Side-chain recognition between a nanobody and an S24 family peptidase

The starting design was a 118-residue nanobody (VHH), modelled with all three CDR loops against an S24 family peptidase from Gammaproteobacteria.

Target sequence: MPILSYVQAGQWREMCEQATAFDGSLEYVAAGVSVGSCAFGLWVRGNSMEPDFKEGDLLIVDPDEAPKAGDFVIAKNGSEEATFKKYRSRGEYDDGRPRFELVPLNDDHETLSTDQTHIAIIGVVVEHRRILKRG

Starting nanobody: QVQLVESGGGLVRPGGSLRLSCAASGSIRGFYSMGWYRQAPGKQRELVARINVFDKINYADSVKGRFTISRDNAKNAVYLQMNSLKPEDTAVYYCNAIDALDPDLIYWGQGTQVTVSS

Backbone model:
């Protein structure tokens, strides 16, 4: 599966639905678990998911997985770039749409809510790898 | 693109039963919820029944005890068993689904007519 940038991950739903390729060469990685055809890799960036996830860790993300409370997700919140956070369910709105939050594990970062902005899930993180040597 | 196709509508006498089916095509990611809305002539569209990915079910008060929603995850399908039908159940019934990943993506079927008349 391809390793994507956060901008590419933000476009990934449309790209997979249309069978469209990104320009240029992509780095590829194998998953350690069974994944769907639209699965991708992503390098952890920044410190919002510390201490559990550190910059340079590898995530394997599966768009075919439905998020459950406490899962880790890649999501889009109106920015061009995707973001990596914890999924916290808050039930449903009156019309049945799911109500949820994107929660950083690092307390110094802000939680986002569907009450404040549109949030679309791109995929669920199904594998986390820490690279200790050889970058 | 996702398409929802309803079936099972028709004409039935009061006290009768119908089973509506809705099958989804074109979705590779599935749905957070599927359900049924209805619209009678001169009225606003209303929720009839909805079931989400966690098997939480909502019914309109007017159909509780008479209608049963169920789903088949393998087929991406939802069903509405309608028993003890009344003339006031006459409406166009629409299948509805909310996307599994983007809650603002809401899909609708074209509708199937249910007529309850003696």
């Amino acid at each position: 599966m391809p390793i994507l940038s956060y901008v590419q991950a933000g476009q990934w739903r449309e790209m997979c639905e249309q069978a469209t390729a990104f320009d240029g060469s992509l780095e590829y990685v194998a998953a350690g678990v069974s994944v769907g055809s639209c699965a991708f890799g992503l390098w952890v960036r920044g410190n919002s998911m510390e201490p559990d996830f550190k910059e340079g860790d590898l995530l394997i993300v599966d768009p075919d997985e439905a998020p459950k409370a406490g899962d880790f997700v890649i999501a889009k919140n109106g920015s061009e770039e995707a973001t990596f956070k914890k999924y916290r369910s808050r039930g449903e709105y009156d019309d049945g749409r799911p109500r949820f939050e994107l929660v950083p594990l690092n307390d110094d970062h802000e939680t986002l809510s569907t009450d404040q902005t549109h949030i679309a899930i791109i995929g669920v993180v199904v594998e986390h790898r820490r690279i200790l040597k050889r970058g | 693109q996702v398409q929802l196709v309803e079936s099972g509508g028709g004409l039935v006498r009061p006290g009768g039963s119908l089973r509506l089916s809705c099958a989804a095509s074109g979705s590779i990611r599935g749905f957070y919820s599927m359900g049924w809305y209805r619209q009678a002539p001169g009225k606003q569209r209303e929720l009839v029944a909805r079931i989400n990915v966690f098997d939480k079910i909502n019914y309109a008060d007017s159909v509780k005890g008479r209608f049963t929603i169920s789903r088949d995850n393998a087929k991406n399908a939802v069903y509405l068993q309608m028993n003890s039908l009344k003339p006031e159940d006459t409406a166009v019934y629409y299948c509805n689904a909310i996307d599994a990943l983007d809650p603002d993506l809401i899909y609708w079927g074209q509708g199937t007519q249910v007529t309850v008349s003696s």

All structures and changes in binding were computed, not measured. Residues are numbered sequentially along each chain, without an antibody numbering scheme.

In CDR1, Arg29 formed a salt bridge with target Glu17 while lying against the like-charged target Arg13, and Tyr32 rested on target Glu92 and Pro98. Glu92 also accepted hydrogen bonds from binder Tyr32 and Asn52 and paired with binder Lys56. Arg50, in CDR2, hydrogen-bonded to the target backbone at Asp95. In CDR3, Leu101 and Pro103 made nonpolar contacts, while Asp99 and Asp104 paired with target Arg13 and Arg97, respectively. Each mutant below carried substitutions in the nanobody and was compared with the parent sequence, meaning the best design up to that point.

1. Ile106→Tyr, in CDR3, was predicted to bind worse. The isoleucine had rested against target Arg97. Tyrosine kept that contact and added hydrogen bonds to target Asp95 and Arg97, but binder Asp102 lost its hydrogen bond to target His118. New polar contacts must repay the cost of displacing water, and these may not have offset the loss nearby. Ile106 was retained.

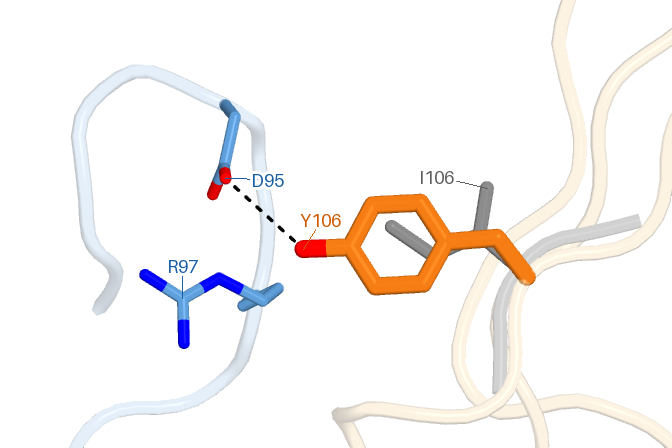
Ile106→Tyr beside target Asp95 and Arg97, with the old side chain in gray, the new one in orange and target residues in blue. Here and below, any dashes link polar atoms that lie close in one sampled model; a bond that most other predictions lack is treated as absent in the text.

2. With Tyr32→Ile, in CDR1, computed binding went down sharply. Tyrosine had offered a hydrogen bond to target Glu92 and a flat ring to lie against Glu92 and Pro98, and isoleucine has neither hydroxyl nor ring. The mutant could not be placed reliably on the target, so this explanation is an inference from the parent's contacts. It was discarded.

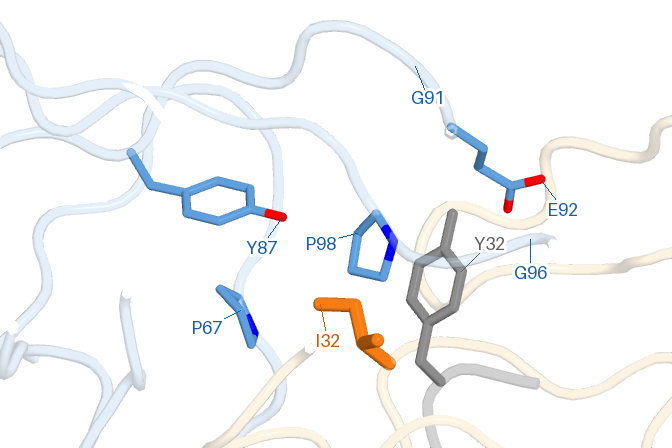
Tyr32→Ile among target residues including Tyr87, Glu92 and Pro98.

3. Arg29→Tyr in CDR1, together with Leu101→Ile in CDR3, was predicted to diminish binding greatly. No dependable binding geometry emerged. The first substitution removed the charge that had paired with target Glu17. The second moved a side-chain branch closer to the main chain, where leucine had touched target Pro63 and Ile121 and made a backbone hydrogen bond with the latter. Either could have been responsible, and neither was kept.

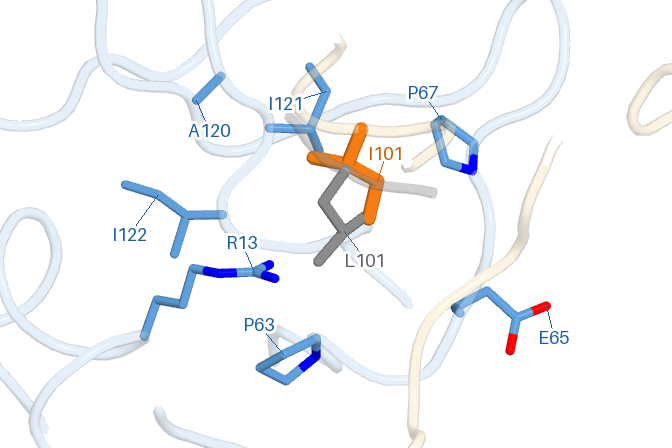
Leu101→Ile, with the mutant laid onto the parent's pose, near target Pro63, Pro67, Ile121 and Ile122.

4. Ile106→Trp outperformed the parent sequence in silico. Where isoleucine had reached only target Arg97, the indole covered both Asp95 and Arg97. Elsewhere, binder Arg29 gave up its Glu17 salt bridge and Arg13 packing for contact with target Asp64, and binder Ile98 left target Gly96. Since tyrosine had fared worse here, the benefit probably came from tryptophan's broader surface rather than aromatic character alone. This mutant became the parent sequence.

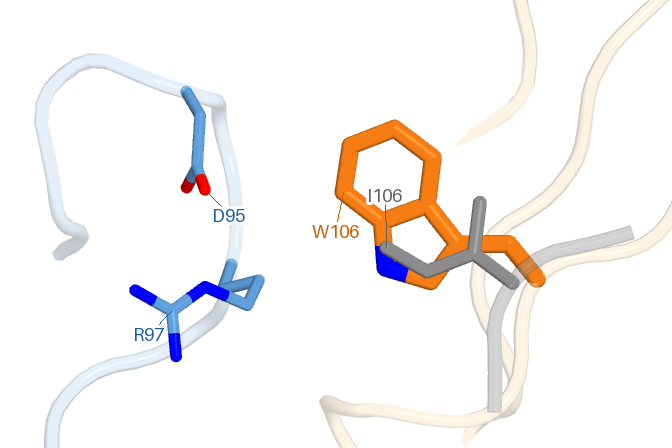
Ile106→Trp beside target Asp95 and Arg97.

5. The mutant combining Arg29→Trp with Leu101→Ile was predicted to bind far worse. In the parent, Arg29 lay against target Asp64, and Leu101 against target Pro67 and Ile121. The mutant gave no trustworthy complex for comparison and was dropped. As in mutant 3, an aromatic residue at position 29 came with isoleucine at 101, so their effects could not be separated.

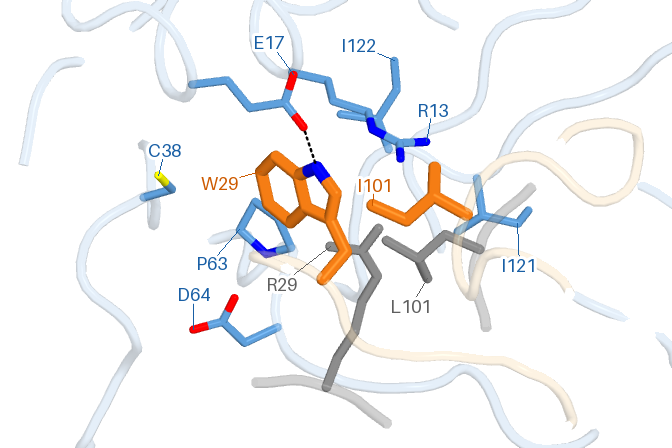
Arg29→Trp and Leu101→Ile with target residues including Arg13, Glu17, Asp64 and Ile121.

6. Gly30→Arg, in CDR1, left computed binding about the same. Glycine had made no lasting contact, whereas arginine hydrogen-bonded to the backbone of target Asp64 and lay along Glu65 and Ala66. Binder Arg29 traded target Asp64 for its Glu17 salt bridge, and binder Leu101 regained target Pro63. The cost of ordering a long, flexible side chain may have cancelled these gains. The parent sequence stood.

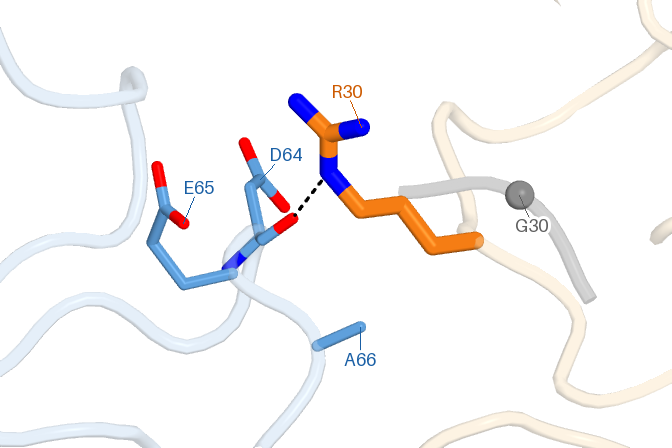
Gly30→Arg next to target Asp64, Glu65 and Ala66.

7. Asn52→Val, in CDR2, underperformed in silico. Valine still touched target Glu92 but could not donate the hydrogen bond that asparagine had. The salt bridge from binder Asp104 to target Arg97 also disappeared, although binder Tyr32 gained a hydrogen bond to the target backbone at Gly91 and binder Ile98 returned to target Gly96. A carboxylate was probably better served by a polar neighbour, and Asn52 stayed.

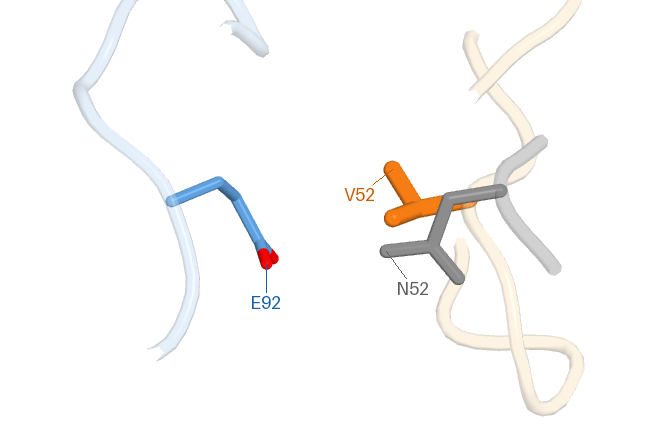
Asn52→Val beside target Glu92.

8. Ile28→Gln, in CDR1, made no appreciable difference to predicted binding. Both side chains leaned on target Asp64, and the other contacts were unaltered. That a branched hydrocarbon and an amide served about equally suggested a contact with little chemical preference. The substitution was not carried forward.

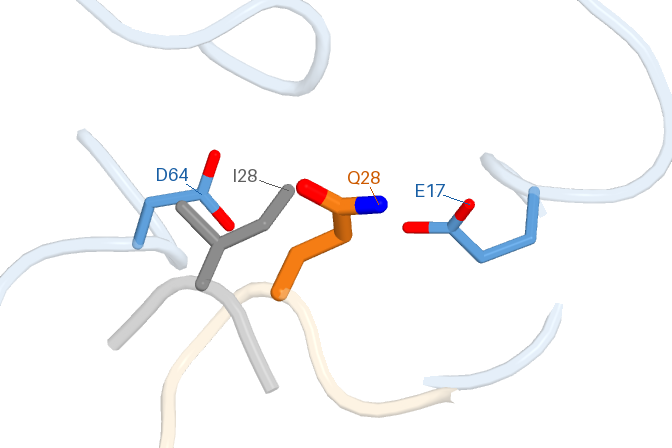
Ile28→Gln near target Glu17 and Asp64.

9. Pro103→Tyr, in CDR3, was predicted to boost binding. Proline had sat against target Pro98 and Phe100, and tyrosine preserved those contacts while extending to Arg97. Binder Arg29 also recovered its salt bridge with target Glu17, and binder Leu101 its contact with target Pro63. Aromatic rings associate well with proline, phenylalanine and arginine, which plausibly explained the gain. The parent sequence now carried Tyr103 and Trp106.

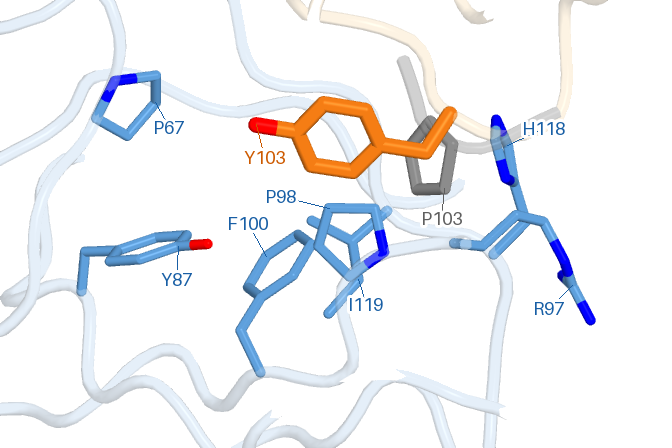
Pro103→Tyr among target residues including Arg97, Pro98 and Phe100.

10. Computed binding went down steeply with Tyr103→Trp. Tyrosine had fitted against target Arg97, Pro98 and Phe100, but the tryptophan mutant found no convincing position on the target. The site apparently had room for more than proline, yet may not have accommodated the wider indole. Tyr103 remained.

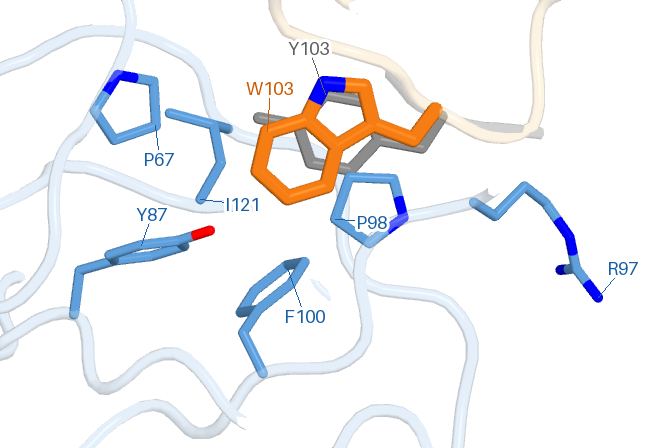
Tyr103→Trp with target residues including Tyr87, Arg97, Pro98 and Phe100.

11. The adjacent CDR1 substitutions Ile28→Val and Arg29→Phe underperformed by a wide margin in silico. Ile28 had only grazed target Glu17 and Asp64, while Arg29 had paired with Glu17 and hydrogen-bonded to the target backbone at Pro63. The mutant's placement was too uncertain to read. Given the earlier tolerance of glutamine at position 28, loss of the arginine was the likelier cause, though it was not isolated. Both substitutions were set aside.

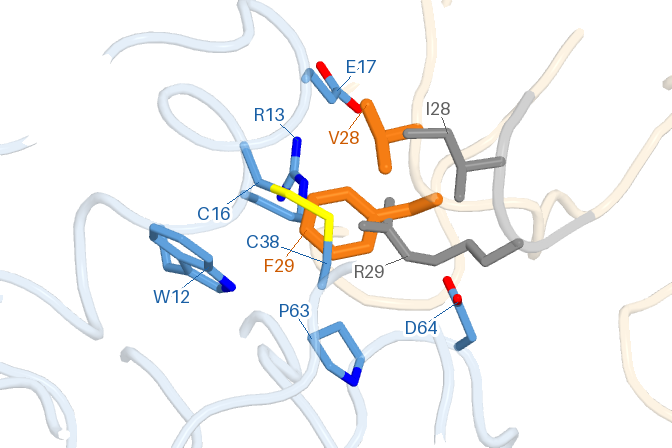
Ile28→Val and Arg29→Phe near target Arg13, Glu17, Pro63 and Asp64.

12. Tyr32→Asn was predicted to bind much worse. Asparagine kept contact with target Pro98 but no longer reached Glu92. Hydrogen bonds from binder Arg50 to target Asp95 and from binder Asn52 to Glu92 gave way to ones from binder Tyr37 and Asn58, and binder Phe54 met target Ala66. Taken with the isoleucine result, this suggested that position 32 needed tyrosine's combination of reach, ring and hydroxyl. The parent sequence was kept.

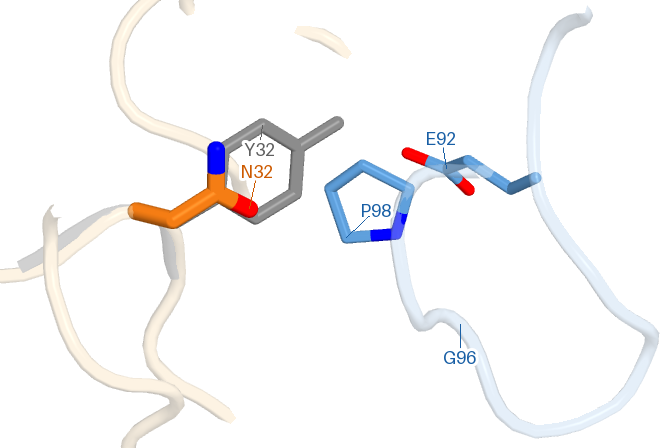
Tyr32→Asn beside target Glu92, Gly96 and Pro98.

13. Pairing Asp99→Ser with Tyr103→Asp in CDR3 was predicted to diminish binding severely. No reliable complex was obtained. Serine removed the charge that had met target Arg13, and aspartate put a small, strongly hydrated group in place of the ring that had covered target Arg97, Pro98 and Phe100. Both were plausible liabilities, their shares were unknown, and neither was adopted.

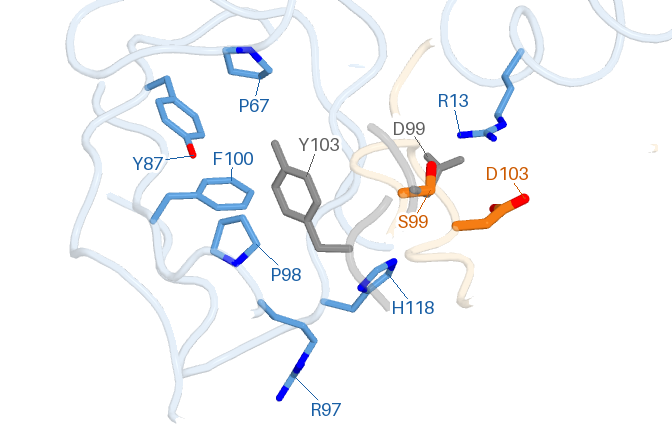
Asp99→Ser and Tyr103→Asp, with the mutant laid onto the parent's pose, near target Arg13, Arg97, Pro98 and Phe100.

14. Lys56→Pro, in CDR2, sent computed binding far down. The lysine's salt bridge with target Glu92 vanished, proline made no persistent contact, and binder Arg50 lost its packing against target Gly96. Besides removing a complementary charge, proline may have distorted the loop by restricting its backbone. Lys56 was retained.

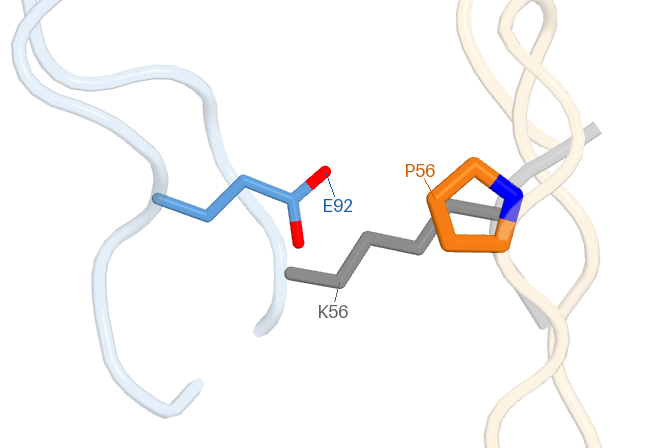
Lys56→Pro beside target Glu92.

15. With Gly30→Arg in CDR1 and Ala100→Leu in CDR3, computed binding went up. Arginine, unlike glycine, lay against target Asp64 and hydrogen-bonded to its backbone. Alanine had only brushed target Pro67, whereas leucine settled on Asp64 and Ala66. Binder Phe54 also reached Ala66, while binder Ile98 loosened from target Arg97. Arg30 alone had been neutral in an earlier parent, which pointed to the leucine or to the pair jointly covering this loop, but Leu100 was never tested alone. Both entered the parent sequence.

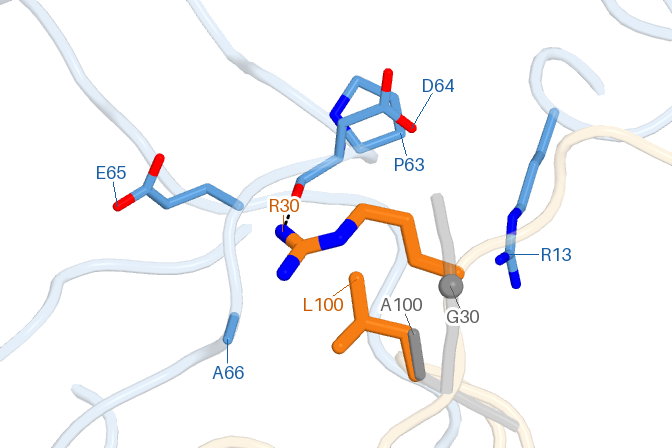
Gly30→Arg and Ala100→Leu along target Pro63, Asp64, Glu65 and Ala66.

16. Val53→Gln in CDR2, combined with Ile98→Gly in CDR3, was predicted to bind far worse. Valine had rested on target Ala66, but glutamine only skimmed Ala66 and Pro67. Glycine lost isoleucine's light contact with target Asp95, Gly96 and Arg97. Binder Arg30 and Leu100 also ceased packing against target Asp64, as did binder Phe54 against Ala66. Added polarity at 53, added flexibility at 98, or both may have unsettled the interface, and the mutant was dropped.

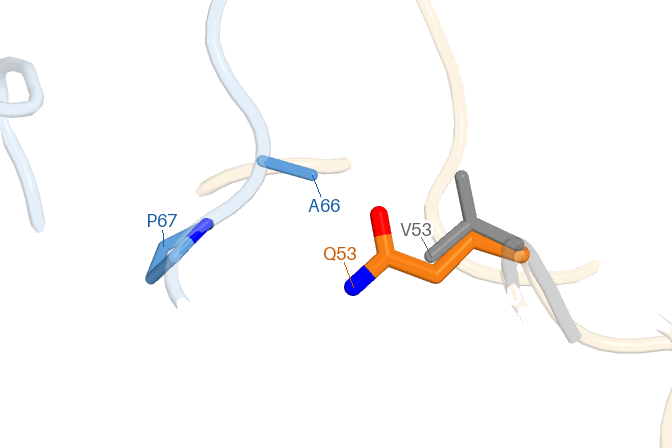
Val53→Gln beside target Ala66 and Pro67.

The best design overall was mutant 15, which differed from the start by Gly30→Arg, Ala100→Leu, Pro103→Tyr and Ile106→Trp. It was predicted to bind far better than the starting nanobody, and its interface was modelled with confidence.

Final nanobody: QVQLVESGGGLVRPGGSLRLSCAASGSIRRFYSMGWYRQAPGKQRELVARINVFDKINYADSVKGRFTISRDNAKNAVYLQMNSLKPEDTAVYYCNAIDLLDYDLWYWGQGTQVTVSS

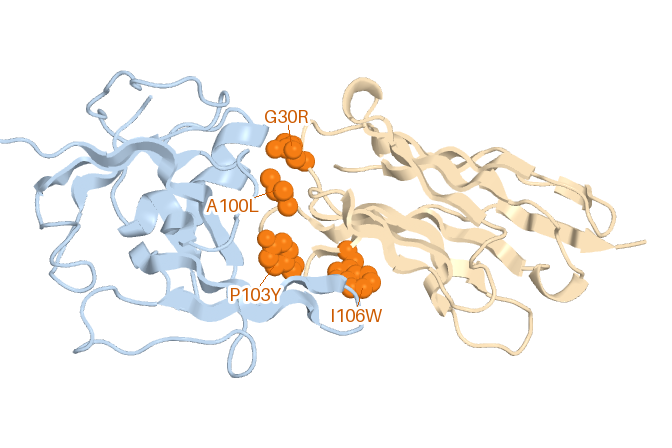
The whole final complex, with the target in pale blue, the binder in pale orange and the side chains that differ from the start as orange spheres.

The predictions favored a binder that met this target's charged groups with polar partners. Target Glu92 was best served by binder Tyr32, Asn52 and Lys56, each of which lowered computed binding when replaced alone. In the final model, binder Arg29 paired with target Glu17, binder Asp99 and Asp104 with target Arg13 and Arg97, and binder Asp102 and Asp104 hydrogen-bonded to target His118. Binder Leu101 lay among target Pro63, Pro67, Ile121 and Ile122, holding a backbone hydrogen bond to Ile121.

Around these contacts, the predictions favored broader packing of a particular size: tyrosine at 103 against target Arg97, Pro98 and Phe100, tryptophan at 106 over target Asp95 and Arg97, and leucine at 100 together with arginine at 30 on the target loop bearing Asp64 and Ala66. They argued against removing Glu92's partners, against tryptophan at 103 and against tyrosine at 106. Aromatic residues at 29, isoleucine at 101, serine at 99, aspartate at 103, glutamine at 53 and glycine at 98 were also suspect, though seen only in double mutants. Extra hydrogen bonds alone did not ensure better computed binding.